# Nanobody mutations against a GntR family regulator

The target was a GntR family transcriptional regulator from Bacillales.

Target sequence: MIKRVQFDNRNLYERVYIYLRDKIVLNQLPPGSRINYEELIEELGVSKTPLRDAINRLQQEGLIEVKPRSGTFVSIPKVKDIIEIYDVRKALESQAVQLASQRIPKIELESLLREAEHAEAEIKNGNVESFFQADRRLHRTIIQYSDNRRLITFMNTLELQIKWFGIIIAKNSDRPLQANDMHKRFLIAMYNSKIDEAKKLMEEHIEEIKLYTVADYS

Starting nanobody, numbered sequentially along the chain: QVQLQESGGGLVQPGGSLRLSCAASGFTFNFYIMGWFRQAPGKEREFVAASLSYIGKTNYADSVKGRFTISTDNAKNTVYLQMNSLNSGDTAVYYCAASEKLGIELFRKGEEAYWGQGTQVTVSS

Backbone model:
């Protein structure tokens, strides 16, 4: 039997998927935007098959909604889904603080704190990019140092939507500064081995983000 | 299945008050943006008020601020519109609306919403 490996089709599918996913998650295709198949086929130089497969995957991930006879659209987040994801996030990241406090080196906490201090200066100068980079690294680092494979895996399944929600709500200039202040506070608590305080501050931080996400999305 | 049923409409004199109710079923009430729209004869449907009870946030059209109050009873899955100091410009069919989608501006445009059948409010001198 002669069966060839289909490297090119799989590579095209994955590249189309990443391209669309990133445009959606980075809010370059805002919630409710129409997805134009023919423009994408022409722009990306791909056939219908890899595009359809990428869209199907994005639909299963909740980033795209296909409305029969109306078209294909970037999803609009549901209030309930945001609340549920942040409630789970709060429980898991609080536990990650507990576990990571036994493993995270002080030099790593110092590095995260320096990044938060740099982000504060950049926010005050009108630049929020450093804050989003510091925020992602801080949360990811604590989760990784939990050394709990199940916790890390569960958080990975939520990471895409958490990133998406964070970017679409980043319109209020006071929000990044307030969140960054919380980062510094719980990092200092971890550094000083005040673990119960650090867990409580992480829970407050995530609860605050949840409420702002629901309130300030426009 | 989302179902919305308005009640409490009627005839009222200028300066009077009226309270509209909307009973909701088929969904978790406090996770929805709930609100009221109205449509006068020959006019487009317009936004009146909205509430997201989970965070206690409300929004009002400028034309009704200070006169109308939206409130909720989560135990009864009911949203209310208390209308005070009514004038002839408030005469319309009032519709209850619900949306599970994030976005007060999307809701104000009446997009992605479920609708009730409407209740008539008439302000006559």
């Amino acid at each position: 039997m002669i069966k060839r490996v289909q490297f090119d089709n799989r590579n095209l599918y994955e590249r189309v998927y990443i391209y669309l996913r990133d445009k959606i998650v980075l809010n370059q295709l805002p919630p409710g935007s129409r997805i134009n198949y023919e423009e994408l086929i022409e722009e990306l130089g791909v056939s219908k098959t890899p595009l359809r497969d990428a869209i199907n995957r994005l639909q299963q991930e909740g980033l795209i909604e296909v409305k029969p006879r109306s078209g294909t659209f970037v999803s609009i987040p549901k209030v309930k889904d945001i609340i549920e994801i942040y409630d789970v996030r709060k429980a898991l990241e609080s536990q990650a603080v507990q576990l990571a406090s036994q493993r995270i080196p002080k030099i790593e906490l110092e590095s995260l704190l320096r990044e938060a201090e740099h982000a504060e200066a950049e926010i005050k100068n009108g630049n929020v990019e450093s804050f989003f980079q510091a925020d992602r690294r801080l949360h990811r680092t604590i989760i990784q140092y939990s050394d709990n494979r199940r916790l890390i895996t569960f958080m990975n399944t939520l990471e895409l939507q958490i990133k998406w929600f964070g970017i679409i709500i980043a319109k209020n200039s006071d929000r990044p500064l307030q969140a960054n202040d919380m980062h510094k506070r719980f990092l200092i608590a971890m550094y000083n081995s005040k673990i119960d305080e650090a867990k409580k501050l992480m829970e407050e931080h995530i609860e605050e983000i949840k409420l702002y996400t629901v309130a300030d999305y426009s | 299945q989302v179902q919305l049923q308005e009640s409490g409409g009627g005839l009222v004199q200028p300066g009077g008050s009226l309270r509209l109710s909307c009973a909701a079923s088929g969904f978790t009430f406090n996770f929805y943006i709930m609100g009221w729209f109205r449509q006068a004869p020959g006019k487009e449907r317009e936004f009146v008020a909205a509430s997201l009870s989970y965070i206690g946030k409300t929004n009002y059209a400028d034309s009704v601020k200070g006169r109308f109050t939206i409130s909720t009873d989560n135990a009864k899955n009911t949203v209310y519109l208390q209308m005070n100091s009514l004038n002839s410009g408030d005469t319309a069919v009032y519709y209850c609306a619900a949306s599970e989608k994030l976005g007060i501006e999307l809701f104000r445009k009446g997009e992605e919403a479920y609708w009730g059948q409407g209740t008539q409010v008439t302000v006559s001198s």

All structures and binding changes here came from a computational model rather than from measurement.

## Y54S/G103A/I104H

With Y54S/G103A/I104H, the complex was predicted to form far less readily than with the parent, the starting nanobody. In CDR2, Y54 had lain against target I83 and hydrogen-bonded to target K210, a reach that serine probably lacked. In CDR3, I104 had rested on target Y217 and S218, while G103 only grazed Y217. The candidate had no reliable pose, so no single mutation could be blamed.

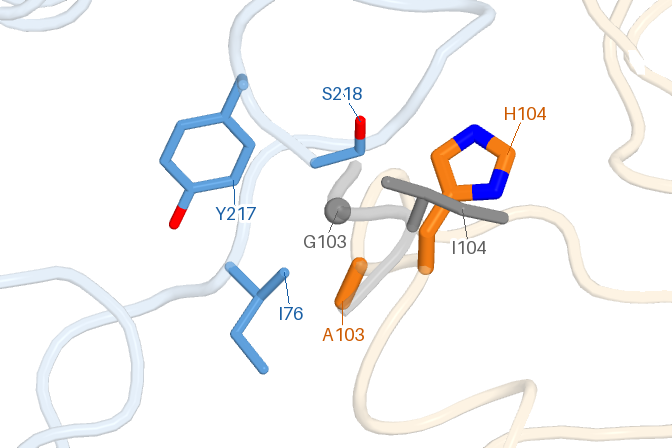
Binder I104H and G103A near target I76, Y217 and S218, with old side chains gray, new ones orange and target residues blue. Throughout, dashed lines are the polar contacts of just the one model drawn; the text goes by what most predictions agree on, which may be fewer bonds.

## L52F/I55F/G103Y

Predicted binding went down sharply with L52F/I55F/G103Y. The parent's CDR2 met a nonpolar patch, with L52 against target V79 and V214, and I55 against target V214 and A215. Aromatic rings there and at CDR3 position 103 may have crowded the interface, although the candidate's placement was too uncertain to tell.

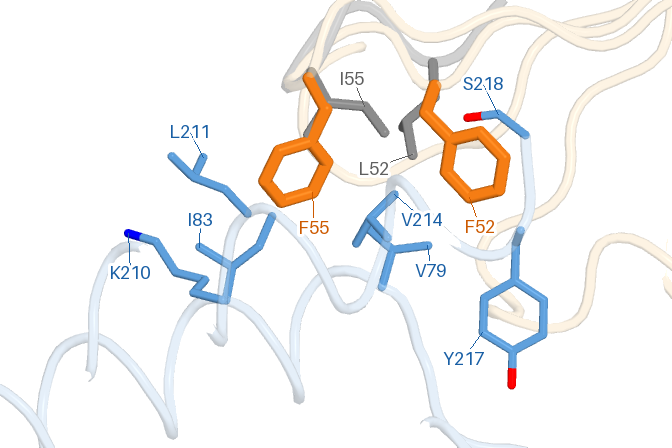
Binder I55F and L52F near target V79, I83, L211 and V214.

## L52I/E100D/K101W

The L52I/E100D/K101W candidate was modelled as a much looser binder than the parent. In CDR3, E100 had formed a salt bridge with target K78, and K101 another with target E65. Aspartate shortened the acid's reach and tryptophan removed the positive charge, plausibly disturbing both pairs, while isoleucine altered the shape facing target V79. No dependable pose emerged to check this.

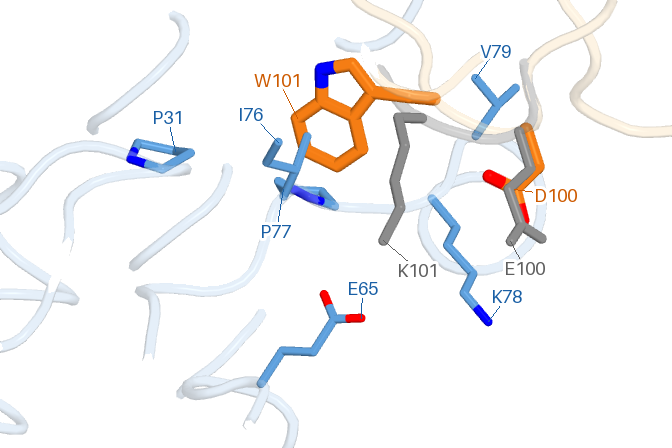
Binder K101W and E100D laid onto the parent's pose, near target E65, I76, K78 and V79.

## K57R/E100Q/L102K

When K57R/E100Q/L102K was tried, modelled binding dropped steeply. The parent's L102, in CDR3, sat among target V79, I82, V214 and Y217, where burying a lysine would probably be costly. Glutamine also removed the charge facing target K78, and arginine replaced a CDR2 lysine bonded to the backbone of target A215. The new contacts could not be resolved.

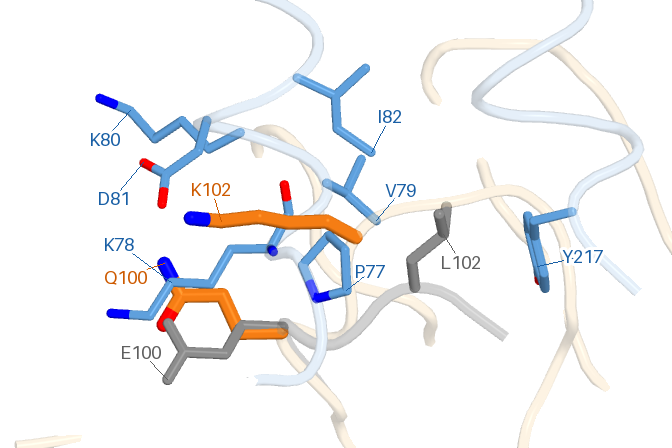
Binder L102K and E100Q laid onto the parent's pose, near target K78, V79, I82 and Y217.

## F31M/I33D/E100F

For F31M/I33D/E100F, the model reported severely impaired binding. In CDR1, F31 had leaned on target K80 and I83, while I33 only brushed target Y217. Losing the salt bridge from binder E100 to target K78 was one possible cause, and an acid at nonpolar binder position 33 another. The candidate could not be placed reliably.

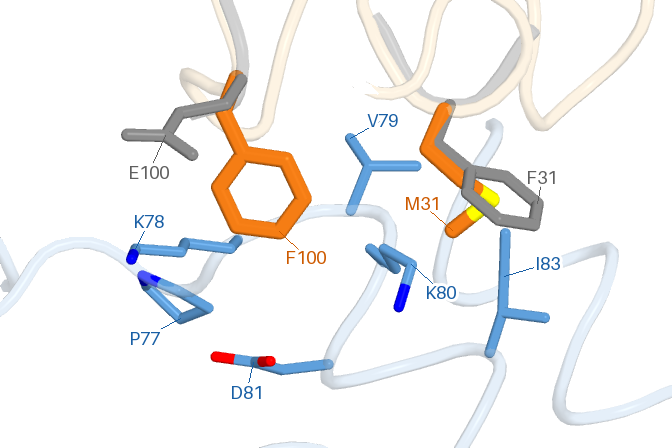
Binder E100F and F31M laid onto the parent's pose, near target K78, V79, K80 and I83.

## Y54E/L102F/L106E

The model suggested that Y54E/L102F/L106E left affinity lower than before. Glutamates replaced binder Y54 and CDR3 residue L106, which had covered target I83 and I76 respectively. Charge probably suited those nonpolar surfaces poorly, and phenylalanine may have overfilled the space held by binder L102, but the pose remained uncertain.

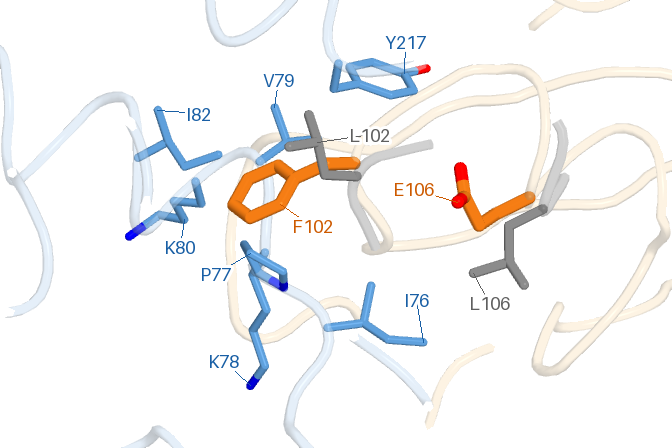
Binder L102F and L106E laid onto the parent's pose, near target I76, V79, I82 and Y217.

## T28V/L102Q/G103F

With T28V/L102Q/G103F, the complex was predicted to form much less readily. Binder T28, in CDR1, had made no consistent contact. Glutamine at binder position 102 offered a polar amide to a hydrophobic site, and a ring in place of the adjacent glycine may have strained the loop. No trustworthy pose distinguished these possibilities.

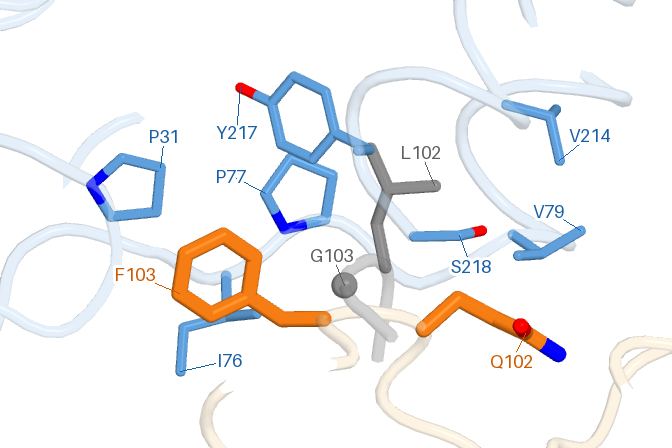
Binder L102Q and G103F near target P31, I76, V79, V214 and Y217.

## L52I/I55L/K57Y

The L52I/I55L/K57Y candidate was expected to bind more loosely than the parent. Exchanging leucine and isoleucine kept CDR2 hydrophobic but changed its branching against target V79, V214 and A215. Tyrosine replaced the amine that had bonded to the backbone of target A215. Either change could have mattered, as the model settled on no clear arrangement. The starting nanobody remained the parent.

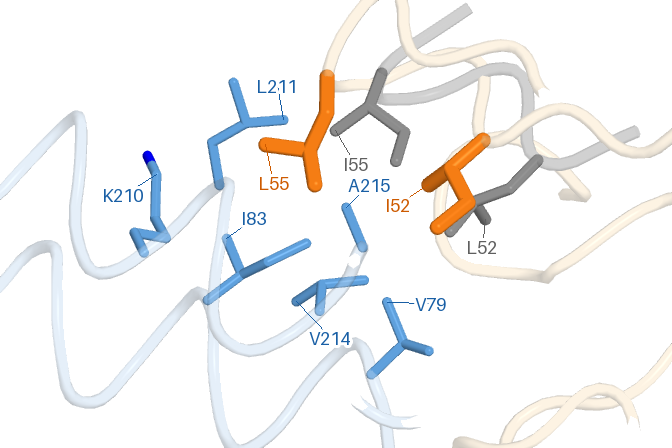
Binder I55L and L52I near target V79, L211, V214 and A215.

## F31T

When F31T was tried alone, modelled binding rose. Threonine kept the CDR1 contacts that phenylalanine had made with target K80 and I83. Binder T28 now also reached target K80, and binder Y54 lay against target K210 as well as hydrogen-bonding to it. The smaller side chain may have let its neighbours settle closer. This candidate became the parent.

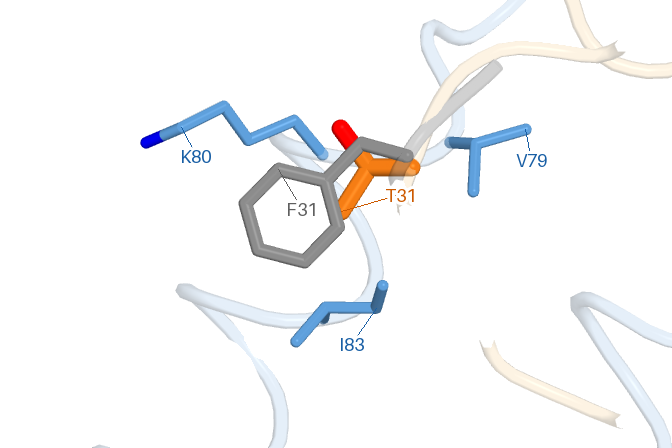
Binder F31T near target V79, K80 and I83.

## I33F/Y54F/K101R

For I33F/Y54F/K101R, the model reported impaired binding. Binder F33 gained contact with target S218, but binder F54 kept only target I83, losing both the hydrogen bond and the packing with K210. Binder R101 retained the salt bridge to target E65 and bonded to the backbone of target I76, yet brought its positive charge close to target K78. The missing hydroxyl and that repulsion may have outweighed the gains.

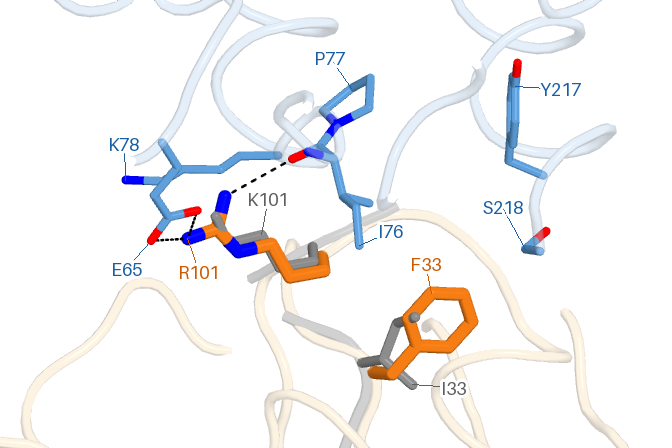
Binder K101R and I33F near target E65, I76, K78 and S218.

## K101Y/L102V/G103L

The model suggested that K101Y/L102V/G103L left affinity higher than before. Binder Y101 gave up the salt bridge to target E65 and lay against target I76 and K78. Binder V102 fitted among target P77, V79, I82, V214 and Y217, keeping the backbone hydrogen bond to P77 and adding one to S218. Where glycine had made no lasting contact, binder L103 covered target P31, I76 and Y217.

Elsewhere, binder K57 gained bonds to the backbone of target A215 and S218, while binder T28 left target K80. Broader nonpolar coverage plausibly helped, though no mutation was isolated. All three were carried forward with F31T.

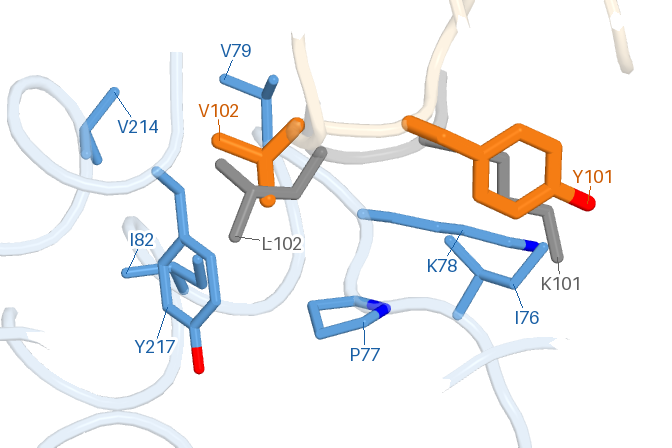
Binder L102V and K101Y near target I76, P77, K78, V79, I82, V214 and Y217.

## Y54F/I55V/E105R

With Y54F/I55V/E105R, the complex was predicted to form far less readily. Binder F54 still touched target I83 and L211 but could not hydrogen-bond to K210. Binder V55 kept isoleucine's partners, and R105 in CDR3 found no stable one. Despite small packing gains elsewhere, binder K57 lost both bonds to the target backbone and binder T31 lost target I83. The missing CDR2 hydrogen bonds offered a likely explanation.

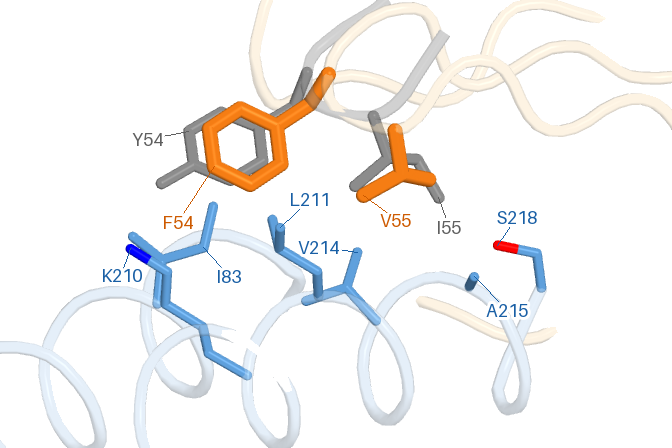
Binder I55V and Y54F near target I83, K210, L211, V214 and A215.

## T31F/Y54L/V102L

Predicted binding fell a long way with T31F/Y54L/V102L. Two mutations restored starting residues, at binder positions 31 and 102. The third removed the ring that had met target I83 and L211, along with the hydroxyl bonded to target K210. Each may have contributed, but the model gave no dependable picture of the complex.

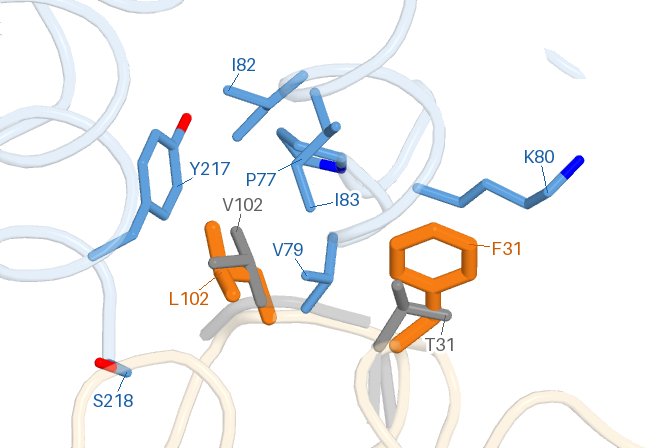
Binder V102L and T31F near target P77, V79, K80, I82 and I83.

## I55V/E100I/E112W

The I55V/E100I/E112W candidate was computed to bind much more loosely than the parent. Two CDR3 acids had paired with target lysines, E100 with K78 and E112 with K67. Neither uncharged replacement could form a salt bridge, which probably accounted for much of the loss, although their actual contacts could not be established.

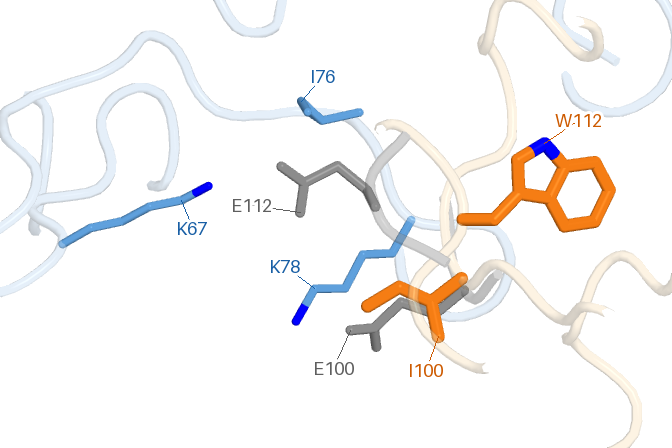
Binder E100I and E112W laid onto the parent's pose, near target K67, I76 and K78.

## F29I/I55V/L103V

When F29I/I55V/L103V was tried, binding rose in the model. Binder V55 still met target L211, V214 and A215, and binder V103 still met target P31, I76 and Y217. CDR1 position 29 had no regular target contact before or after, so the mutated residues' own contacts did not explain the gain.

New contacts appeared elsewhere, perhaps through a small shift of the loops. Binder L52 reached target S218, binder N59 hydrogen-bonded to that residue's backbone, and binder E112 touched target I76. This candidate became the parent.

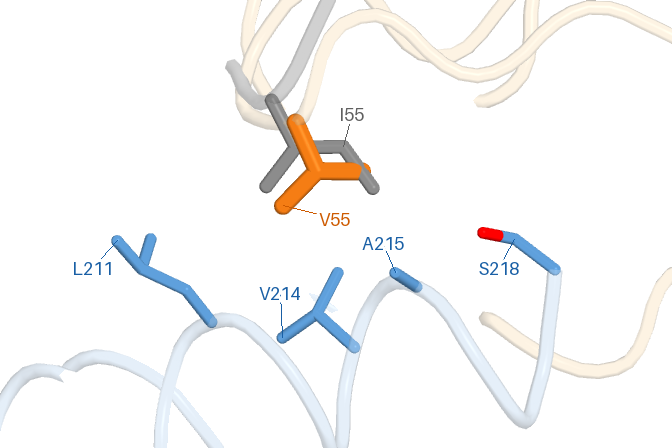
Binder I55V near target L211, V214, A215 and S218.

## V55F/Y101R/V102L

For V55F/Y101R/V102L, the model reported greatly impaired binding. Binder F55 gained target I83 and K210 but left A215, while binder Y54 lost target L211 and binder K57 lost its bond to A215. The ring may therefore have displaced CDR2. Binder R101 recovered the salt bridge to target E65 but sat near the like charge of K78. Binder L102 reached target I169 and no longer lay against P77 or Y217. The parent was kept.

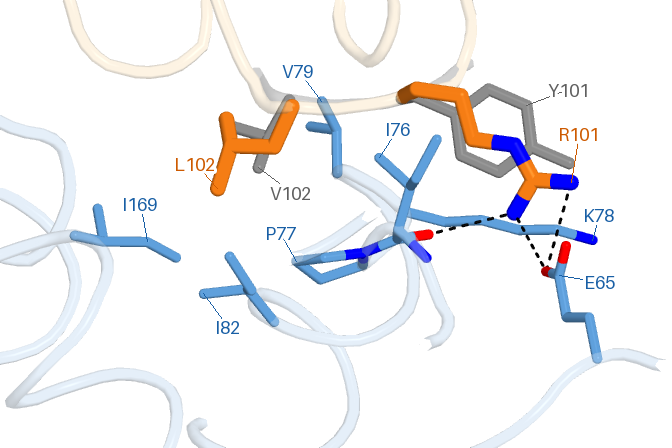
Binder V102L and Y101R near target E65, I76, K78, I82 and I169.

## L52Y

The model suggested that L52Y left affinity far lower than before. Tyrosine exchanged contact with target V79 for V214 and stayed against S218. Binder K57 and N59 lost their hydrogen bonds to the backbone of target S218, and binder I104 lost its backbone bond with target Y217. The larger side chain probably pushed the end of the target chain away from these partners. The mutation was not kept.

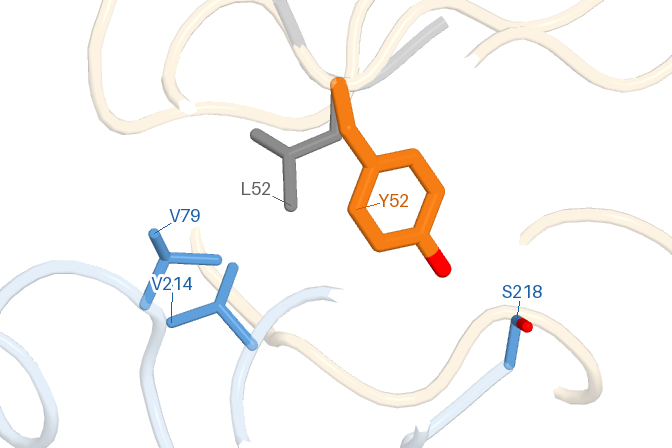
Binder L52Y near target V79, V214 and S218.

## F29I/F31T/I55V/K101Y/L102V/G103V

The best design overall carried these six mutations and was predicted to bind far better than the starting nanobody, with a confidently modelled interface.

Final sequence: QVQLQESGGGLVQPGGSLRLSCAASGFTINTYIMGWFRQAPGKEREFVAASLSYVGKTNYADSVKGRFTISTDNAKNTVYLQMNSLNSGDTAVYYCAASEYVVIELFRKGEEAYWGQGTQVTVSS

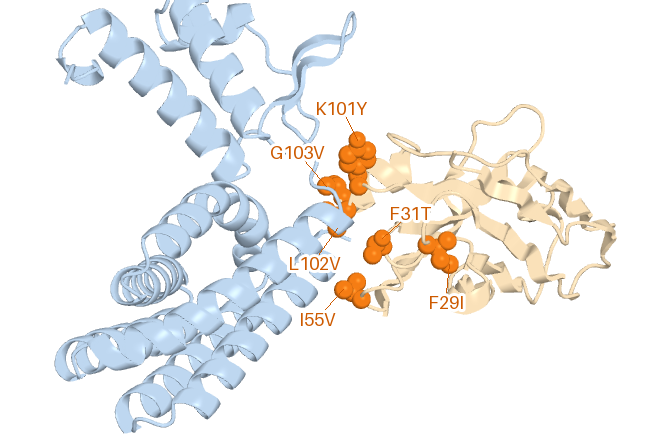
The whole final complex, with the target pale blue, the binder pale orange and side chains that differ from the start as orange spheres.

## What the predictions favored

The predictions favored a nonpolar CDR3 core flanked by acids. Valine at binder position 102 fitted among target P77, V79, I82, V214 and Y217, and valine or leucine at binder position 103 covered target P31, I76 and Y217. Binder Y101 and L106 added coverage of target I76, while binder I104 held target Y217 and S218. Glutamates at binder positions 100 and 112 paired with target K78 and K67.

In CDR2, they favored tyrosine at 54 for its hydrogen bond to target K210, with leucine at 52 and a compact aliphatic residue at 55. These appeared to leave room for binder K57 and N59 to bond to the target's terminal backbone. In CDR1, threonine at 31 was preferred to phenylalanine.

The clearest thing to avoid was tyrosine at binder position 52, which was tested alone. Combined mutations gave less direct evidence against replacing binder Y54 or E100, and against phenylalanine at 55, arginine at 101, polar or aromatic residues at 102, and aromatic rings at 103. Overall, the predictions favored modestly sized side chains that covered the target's hydrophobic surface and preserved the surrounding hydrogen bonds.